Client: My target is the Miro domain of mitochondrial Rho GTPase 1 from Neurospora crassa: STAVRICVCGDEGTGKSSLIASLVKGVFVANKIQAVLPQVTIPPTTGTPENVTTTIVDTSARPQDRTTLRKEIRKSNVILLVYSDHYSYERVALFWMPYFRSLGVNVPVVLCANKSDLVSDGNAAQVAEEEMLPVMAEFREIDSCIRTSAKEQKNVIEVFYLCQKAVTH

The starting nanobody is: EVQLVESGGGLVQPGGSLRLSCAASGGTISNSTIGWFRQAPGKEREFVAAINVRIGAIAYADSVKGRFTISADNSKNTAYLQMNSLKPEDTAVYYCAKISSSGSMDWGQGTLVTVSS

The predicted pose of the binder on its target:
């Protein structure tokens, strides 16, 4: 079966690790804030409607971690790119998408608006898509977009399903 | 209140295997994350492995990946840690914990694993 490997990318402080930890909360218990969480695996028989093994890989955007970041991006067949505020939103087009291209990487990108305090109630996925339309129009690698909140448990599993579908569809 | 009882620890030679059990009573594990942690003498408690029992998501510490396997059996309300290819550095007291959706922790009392020639 097809294996899906999701590289979770984005600026520091956007909640990459919190999204991943929502799936397996024990990874925060050691009273050690690790720069990068252990990878998470969802086996095909127990948790995915796409019937695929899914590996979710956390990363660090810190300069000292760039070699590791590059390596993890190159191993993955889909990128989950996370932003959470105006600054990190602008960085999607100004840094992240050009950076992936500079690495020769053309895998699908799922764009995730995480924990934004600007989200009103309602159709969070539709609102996130409208906010992201200009960026999606500029970068065809961006396959889909969604708004998430690890704290409120909104769309946490759904974002990973979107990543799976980007690979299997 | 949930009570967790670990079992299966003991003395084993390097390269050997042990299977730890974490039996829960007073509540179900089916909507929880069950984690295994260990603490070696003079060291801080460290994460070993965890499973979200509801969705099956699993994480391992890098030091045990490929050697340890976590699983859960809802019908027995028990989680397991299969430990293969054991090394002396795996020597520690192993604790299981039930982690609720709110993040609160219920800990077992621990089971000693000693890996020595």

Where do they meet?

Consultant: The nanobody sits against a largely helical stretch of the target around L23 to V27 and a strand around T41. Binder N52 hydrogen bonds to the backbone of target L23, binder I58 pairs backbone to backbone with T41, and binder I99 rests against K25. From the framework, K65 hydrogen bonds to target Q39, F47 lies against G26, V27 and P38, and F37 and W107 meet V29. Numbering is sequential along each chain. All the structures and binding effects we discuss are computed, not measured.

Client: What happens in the first step, G56P in CDR2 with I99L in CDR3?

Consultant: The pair is expected to reduce affinity sharply. Beforehand, G56 grazes target T41, P43 and T46, while I99 leans on K25. The variant cannot be placed reliably, so its contacts are unknown. Proline may restrict a backbone that needs glycine's freedom, but either substitution could be responsible. The starting design remains the current lead.

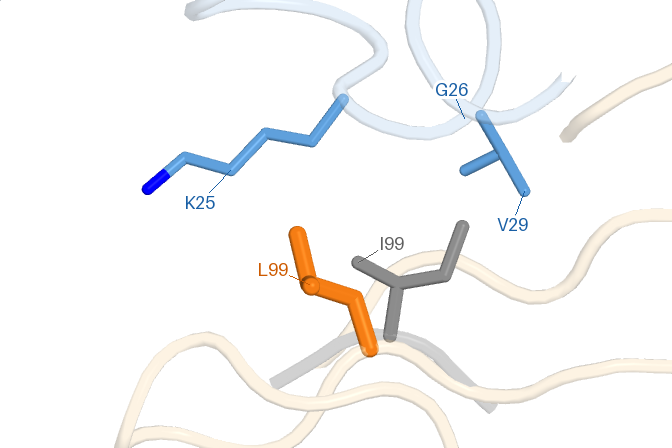
I99L overlaid on the earlier pose, with the old side chain in gray, the new one in orange and target K25, G26 and V29 in blue. Only one of the repeated predictions is pictured each time, with dashes for its possible hydrogen bonds; a bond that most other predictions lack is treated as absent in the text.

Client: How about A57G in CDR2 with S101T in CDR3?

Consultant: The modelled interaction gets much weaker. A57 lightly touches target L23, V24 and V40 to I42, where helix and strand meet, and S101 brushes K25. No dependable pose emerges afterward. Losing alanine's methyl group could loosen that junction, though its effect is not separated from that of S101T.

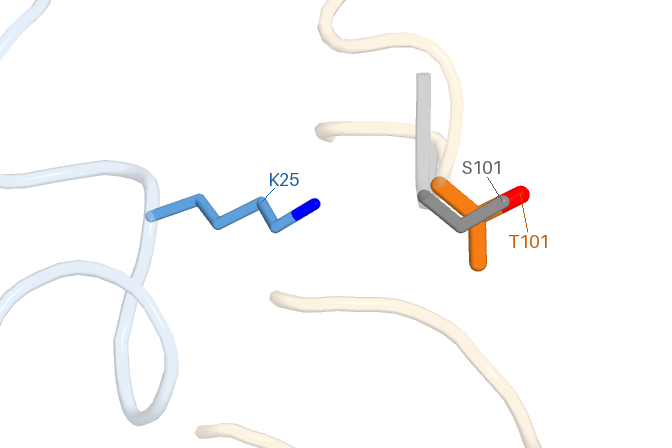
S101T overlaid on the earlier pose, beside target K25.

Client: And G56M alone?

Consultant: It is expected to reduce affinity greatly. Glycine's light contacts with target T41, P43 and T46 give way to an uncertain placement. With only one substitution involved, I infer that a long side chain fits poorly at this point in CDR2.

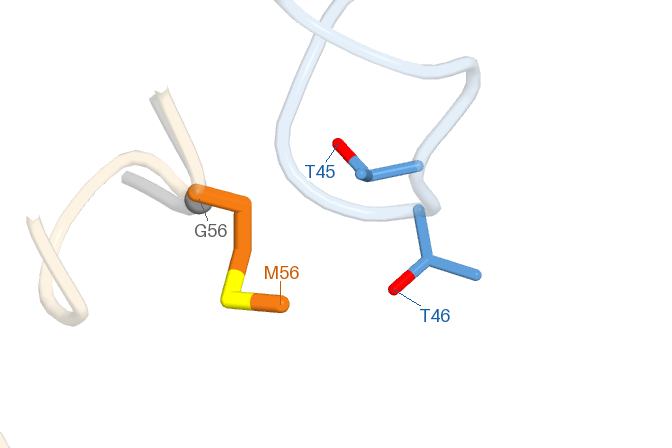
G56M with target T45 and T46.

Client: What do I99S and S101A do in CDR3?

Consultant: Predicted affinity stays about the same, so neither is kept. Where I99 presses on target K25, the smaller serine only skims V24, K25 and V27, and A101 loses serine's faint touch on K25. Meanwhile, binder T33 gains packing against target V27, which may offset those losses.

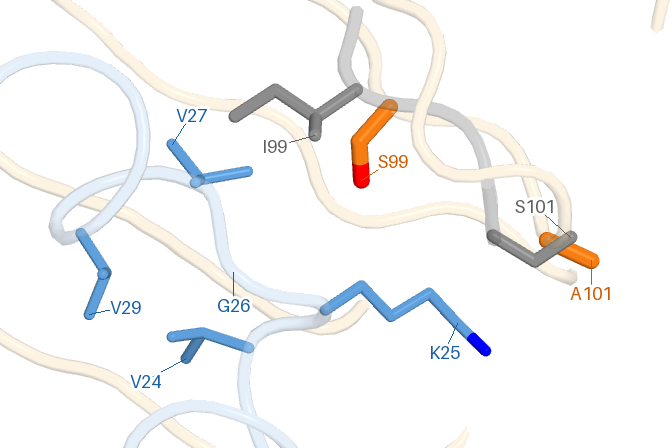
I99S and S101A with target V24, K25, G26, V27 and V29.

Client: What about I51T in CDR2?

Consultant: The modelled interaction is essentially unchanged. I51 has no persistent contact with the target, and threonine only just reaches V24. The position seems to contribute little directly, and the current lead stands.

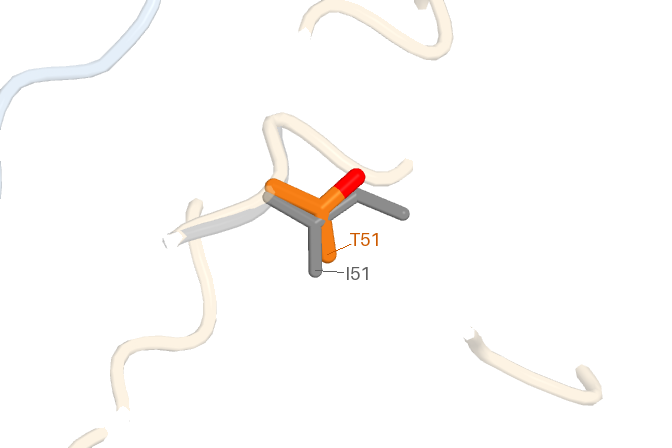
I51T, with no target residue near enough to be drawn.

Client: How does G56S fare?

Consultant: Expected affinity holds roughly level. Serine settles against target P43, which glycine merely grazes. A small side chain apparently fits where methionine does not, but the added contact brings no clear benefit, and the substitution is not carried forward.

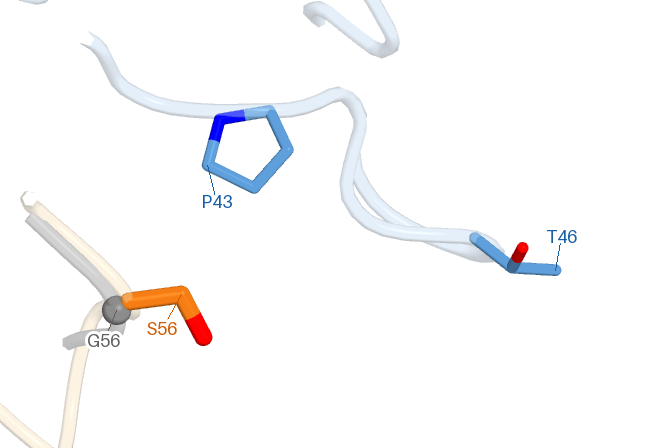
G56S with target P43 and T46.

Client: And next door, A57Y?

Consultant: That makes the modelled interaction far weaker, with no trustworthy pose. Alanine already lies within reach of target L23, V24, V40, T41 and I42. Those neighbors are mostly hydrophobic, but they probably leave too little room for an aromatic ring.

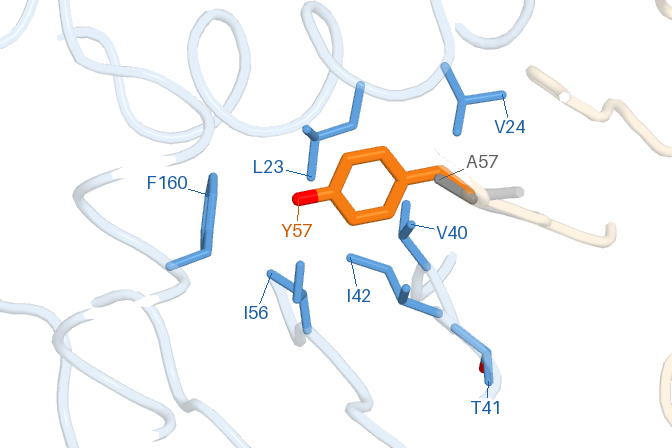
A57Y overlaid on the earlier pose, among target residues including L23, V24, V40, T41 and I42.

Client: What comes of S100L in CDR3?

Consultant: This step is expected to reduce affinity substantially. S100 makes only a glancing contact with target K25, and the leucine variant has no settled position on the target. That faint contact does not explain so large an effect.

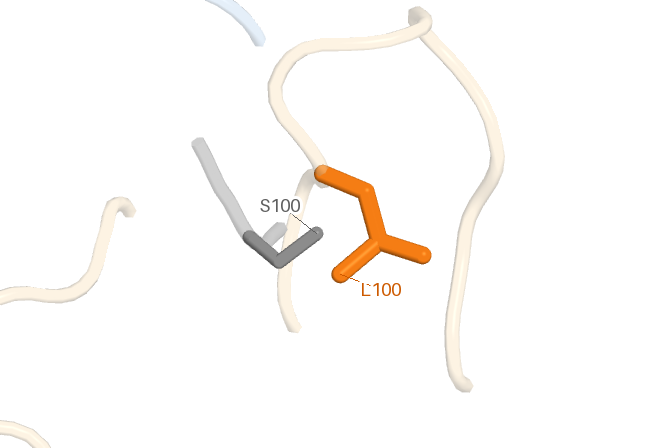
S100L overlaid on the earlier pose, with no target residue close enough to show.

Client: What about N52S in CDR2?

Consultant: The modelled interaction weakens greatly. N52 hydrogen bonds to the backbone of target L23, and with serine the complex is no longer reliably defined. Serine is polar too, but it is shorter and probably cannot span the same gap.

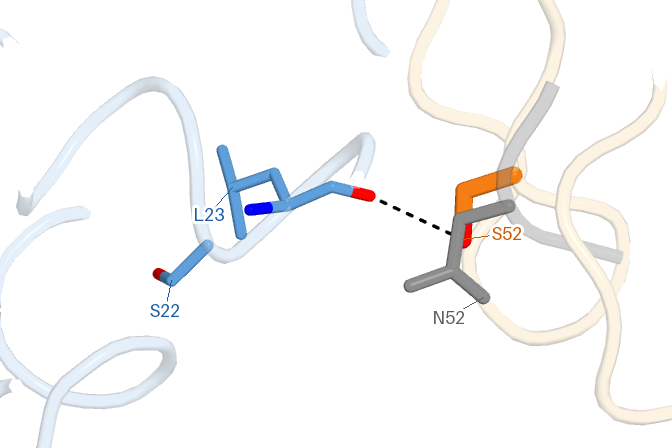
N52S with target S22 and L23.

Client: And T33L in CDR1 together with I58L in CDR2?

Consultant: Together they are expected to reduce affinity markedly. T33 lightly contacts target L23 through G26, and I58 makes the backbone bond to T41; the variant's contacts cannot be assigned. Both substitutions move a branch point away from the backbone, which could alter local shape, but neither can be blamed alone.

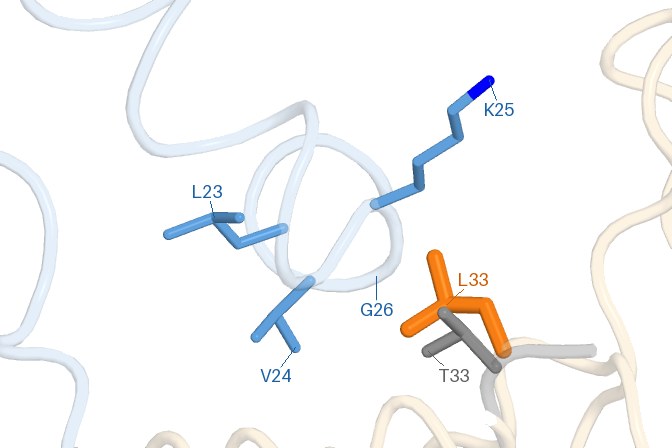
T33L overlaid on the earlier pose, with target L23, V24, K25 and G26.

Client: How do I55V and G56Q in CDR2 compare with the current lead?

Consultant: The modelled interaction gets weaker. I55 skims target L23, I42, T46, G47 and I157, while G56 lies by P43, and the variant's placement is uncertain. Glutamine's length may be awkward at 56, as methionine's seems to be, though trimming I55 could also matter.

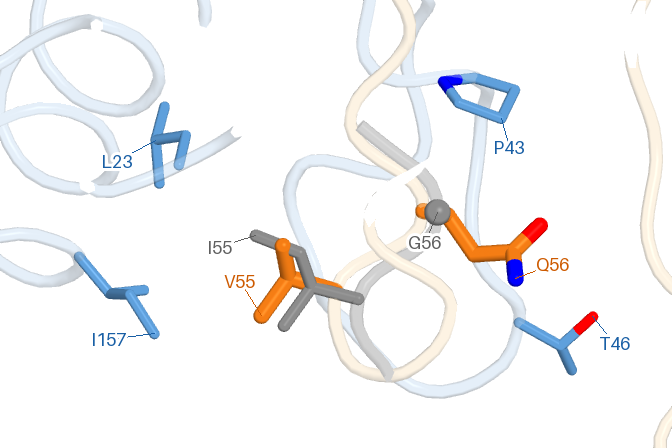
I55V and G56Q with target L23, P43, T46 and I157.

Client: What does I99V do in CDR3?

Consultant: It is expected to enhance affinity, and this variant becomes the current lead. Isoleucine rests on target K25, whereas valine sits against both K25 and V27. Valine keeps the branched, hydrophobic character with one carbon fewer, which may let the surfaces sit closer. Serine, seen earlier alongside S101A, may be too small and polar to pack as well.

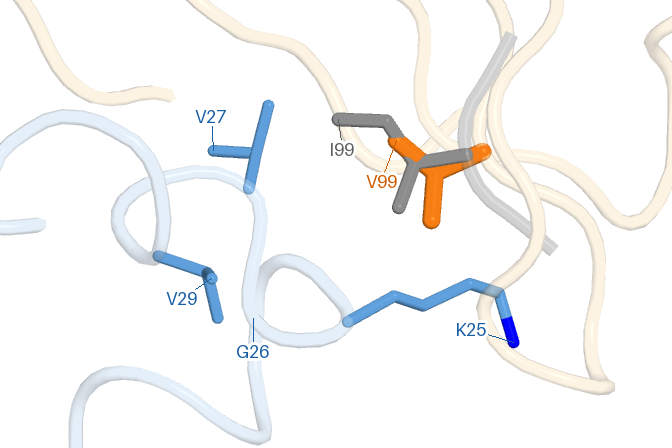
I99V with target K25, G26, V27 and V29.

Client: On that background, what about T33S in CDR1 with N52G in CDR2?

Consultant: The modelled interaction becomes much weaker. In the current lead, T33 hydrogen bonds to the backbone of target V24 and nestles against V24, K25 and V27. Serine keeps most of this and adds a bond to the K25 backbone, but loses V27. Glycine at 52 gives up the bond to target L23 and only brushes L23 and V24.

Elsewhere, binder F37 gains contact with target N31, and binder A59 with V40, without making up the difference. Given N52S, the lost L23 bond is a likely cause, although T33S may contribute. Neither is kept.

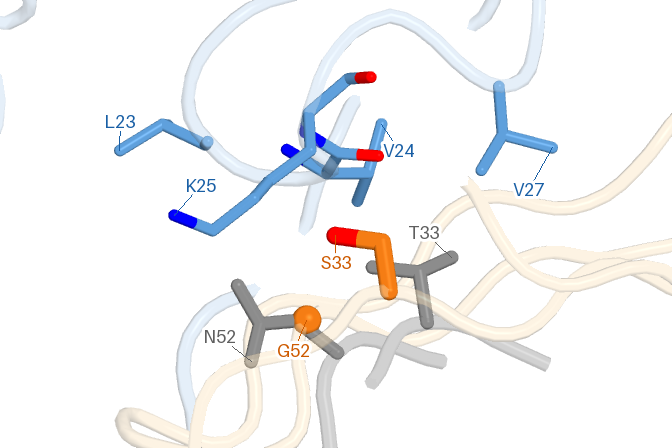
T33S and N52G with target L23, V24, K25 and V27.

Client: What happens with G56L and A57Y in CDR2?

Consultant: They are expected to reduce affinity severely. A57 now sits against target L23, and G56 lightly touches T41, I42, P43 and T46. With both enlarged, no credible pose remains. Crowding would fit the separate results for G56M and A57Y.

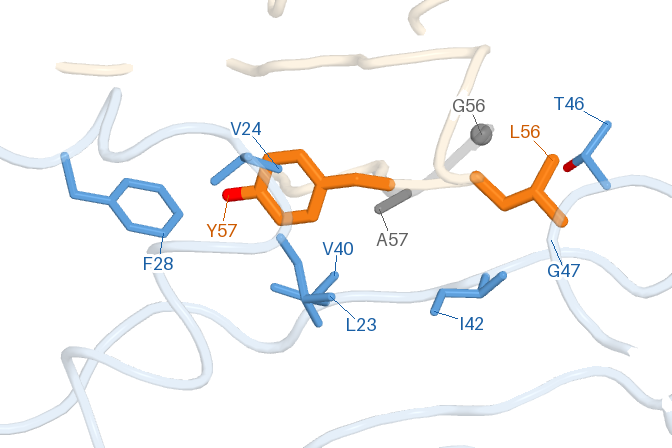
G56L and A57Y overlaid on the earlier pose, with target residues including L23, V24, F28, V40, I42 and T46.

Client: And I58T in CDR2 with M105Q in CDR3?

Consultant: The modelled interaction gets stronger, and both substitutions join the current lead. T58 retains the backbone hydrogen bond with target T41; like isoleucine, threonine branches close to the backbone and suits a strand. M105 only grazes target V27, and glutamine makes no lasting contact. More polar side chains may suit these positions if they face solvent, but the contacts do not explain the gain or show which substitution supplies it.

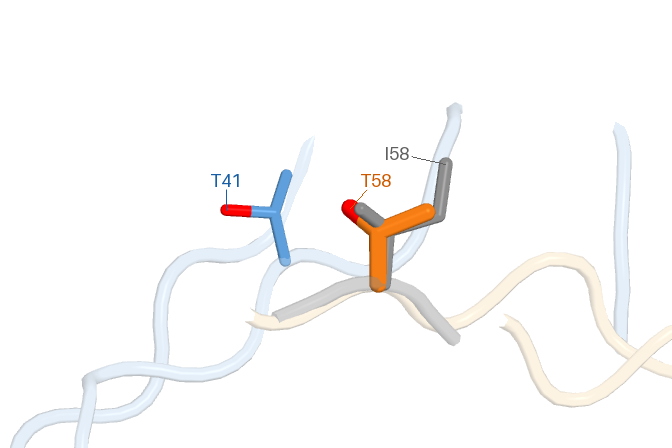
I58T with target T41.

Client: Which design comes out best overall?

Consultant: The one carrying I58T, I99V and M105Q. Its modelled interaction is far stronger than the starting design's, with moderate confidence in the predicted interface. Its sequence is: EVQLVESGGGLVQPGGSLRLSCAASGGTISNSTIGWFRQAPGKEREFVAAINVRIGATAYADSVKGRFTISADNSKNTAYLQMNSLKPEDTAVYYCAKVSSSGSQDWGQGTLVTVSS

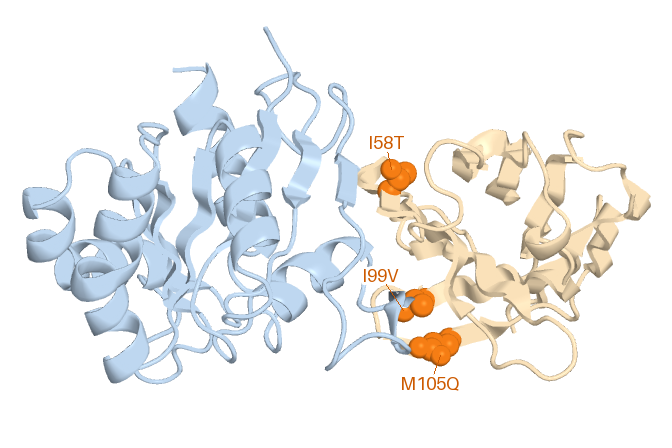
The whole final complex, with the target in pale blue, the binder in pale orange and the side chains that differ from the start as orange spheres.

Client: So what does this target want from a binder?

Consultant: The predictions favor hydrogen bonds to its backbone, surrounded by compact packing. Binder N52 bonds to target L23, T33 to V24, and the backbone of T58 to T41. That suggests keeping asparagine at 52, threonine at 33 and a strand-friendly residue at 58. Small hydrophobic side chains fill in around them: binder V99 against target K25 and V27, A50 against V24, and A59 against F28 and V40. The framework adds aromatic contacts, with F37 on target V27 and F47 on F28 and P38, plus the bond from K65 to Q39. Position 105 can be polar.

The predictions also favor glycine or serine at binder position 56 and alanine at 57. They argue against bulk at either position, leucine at 100, and shortening N52.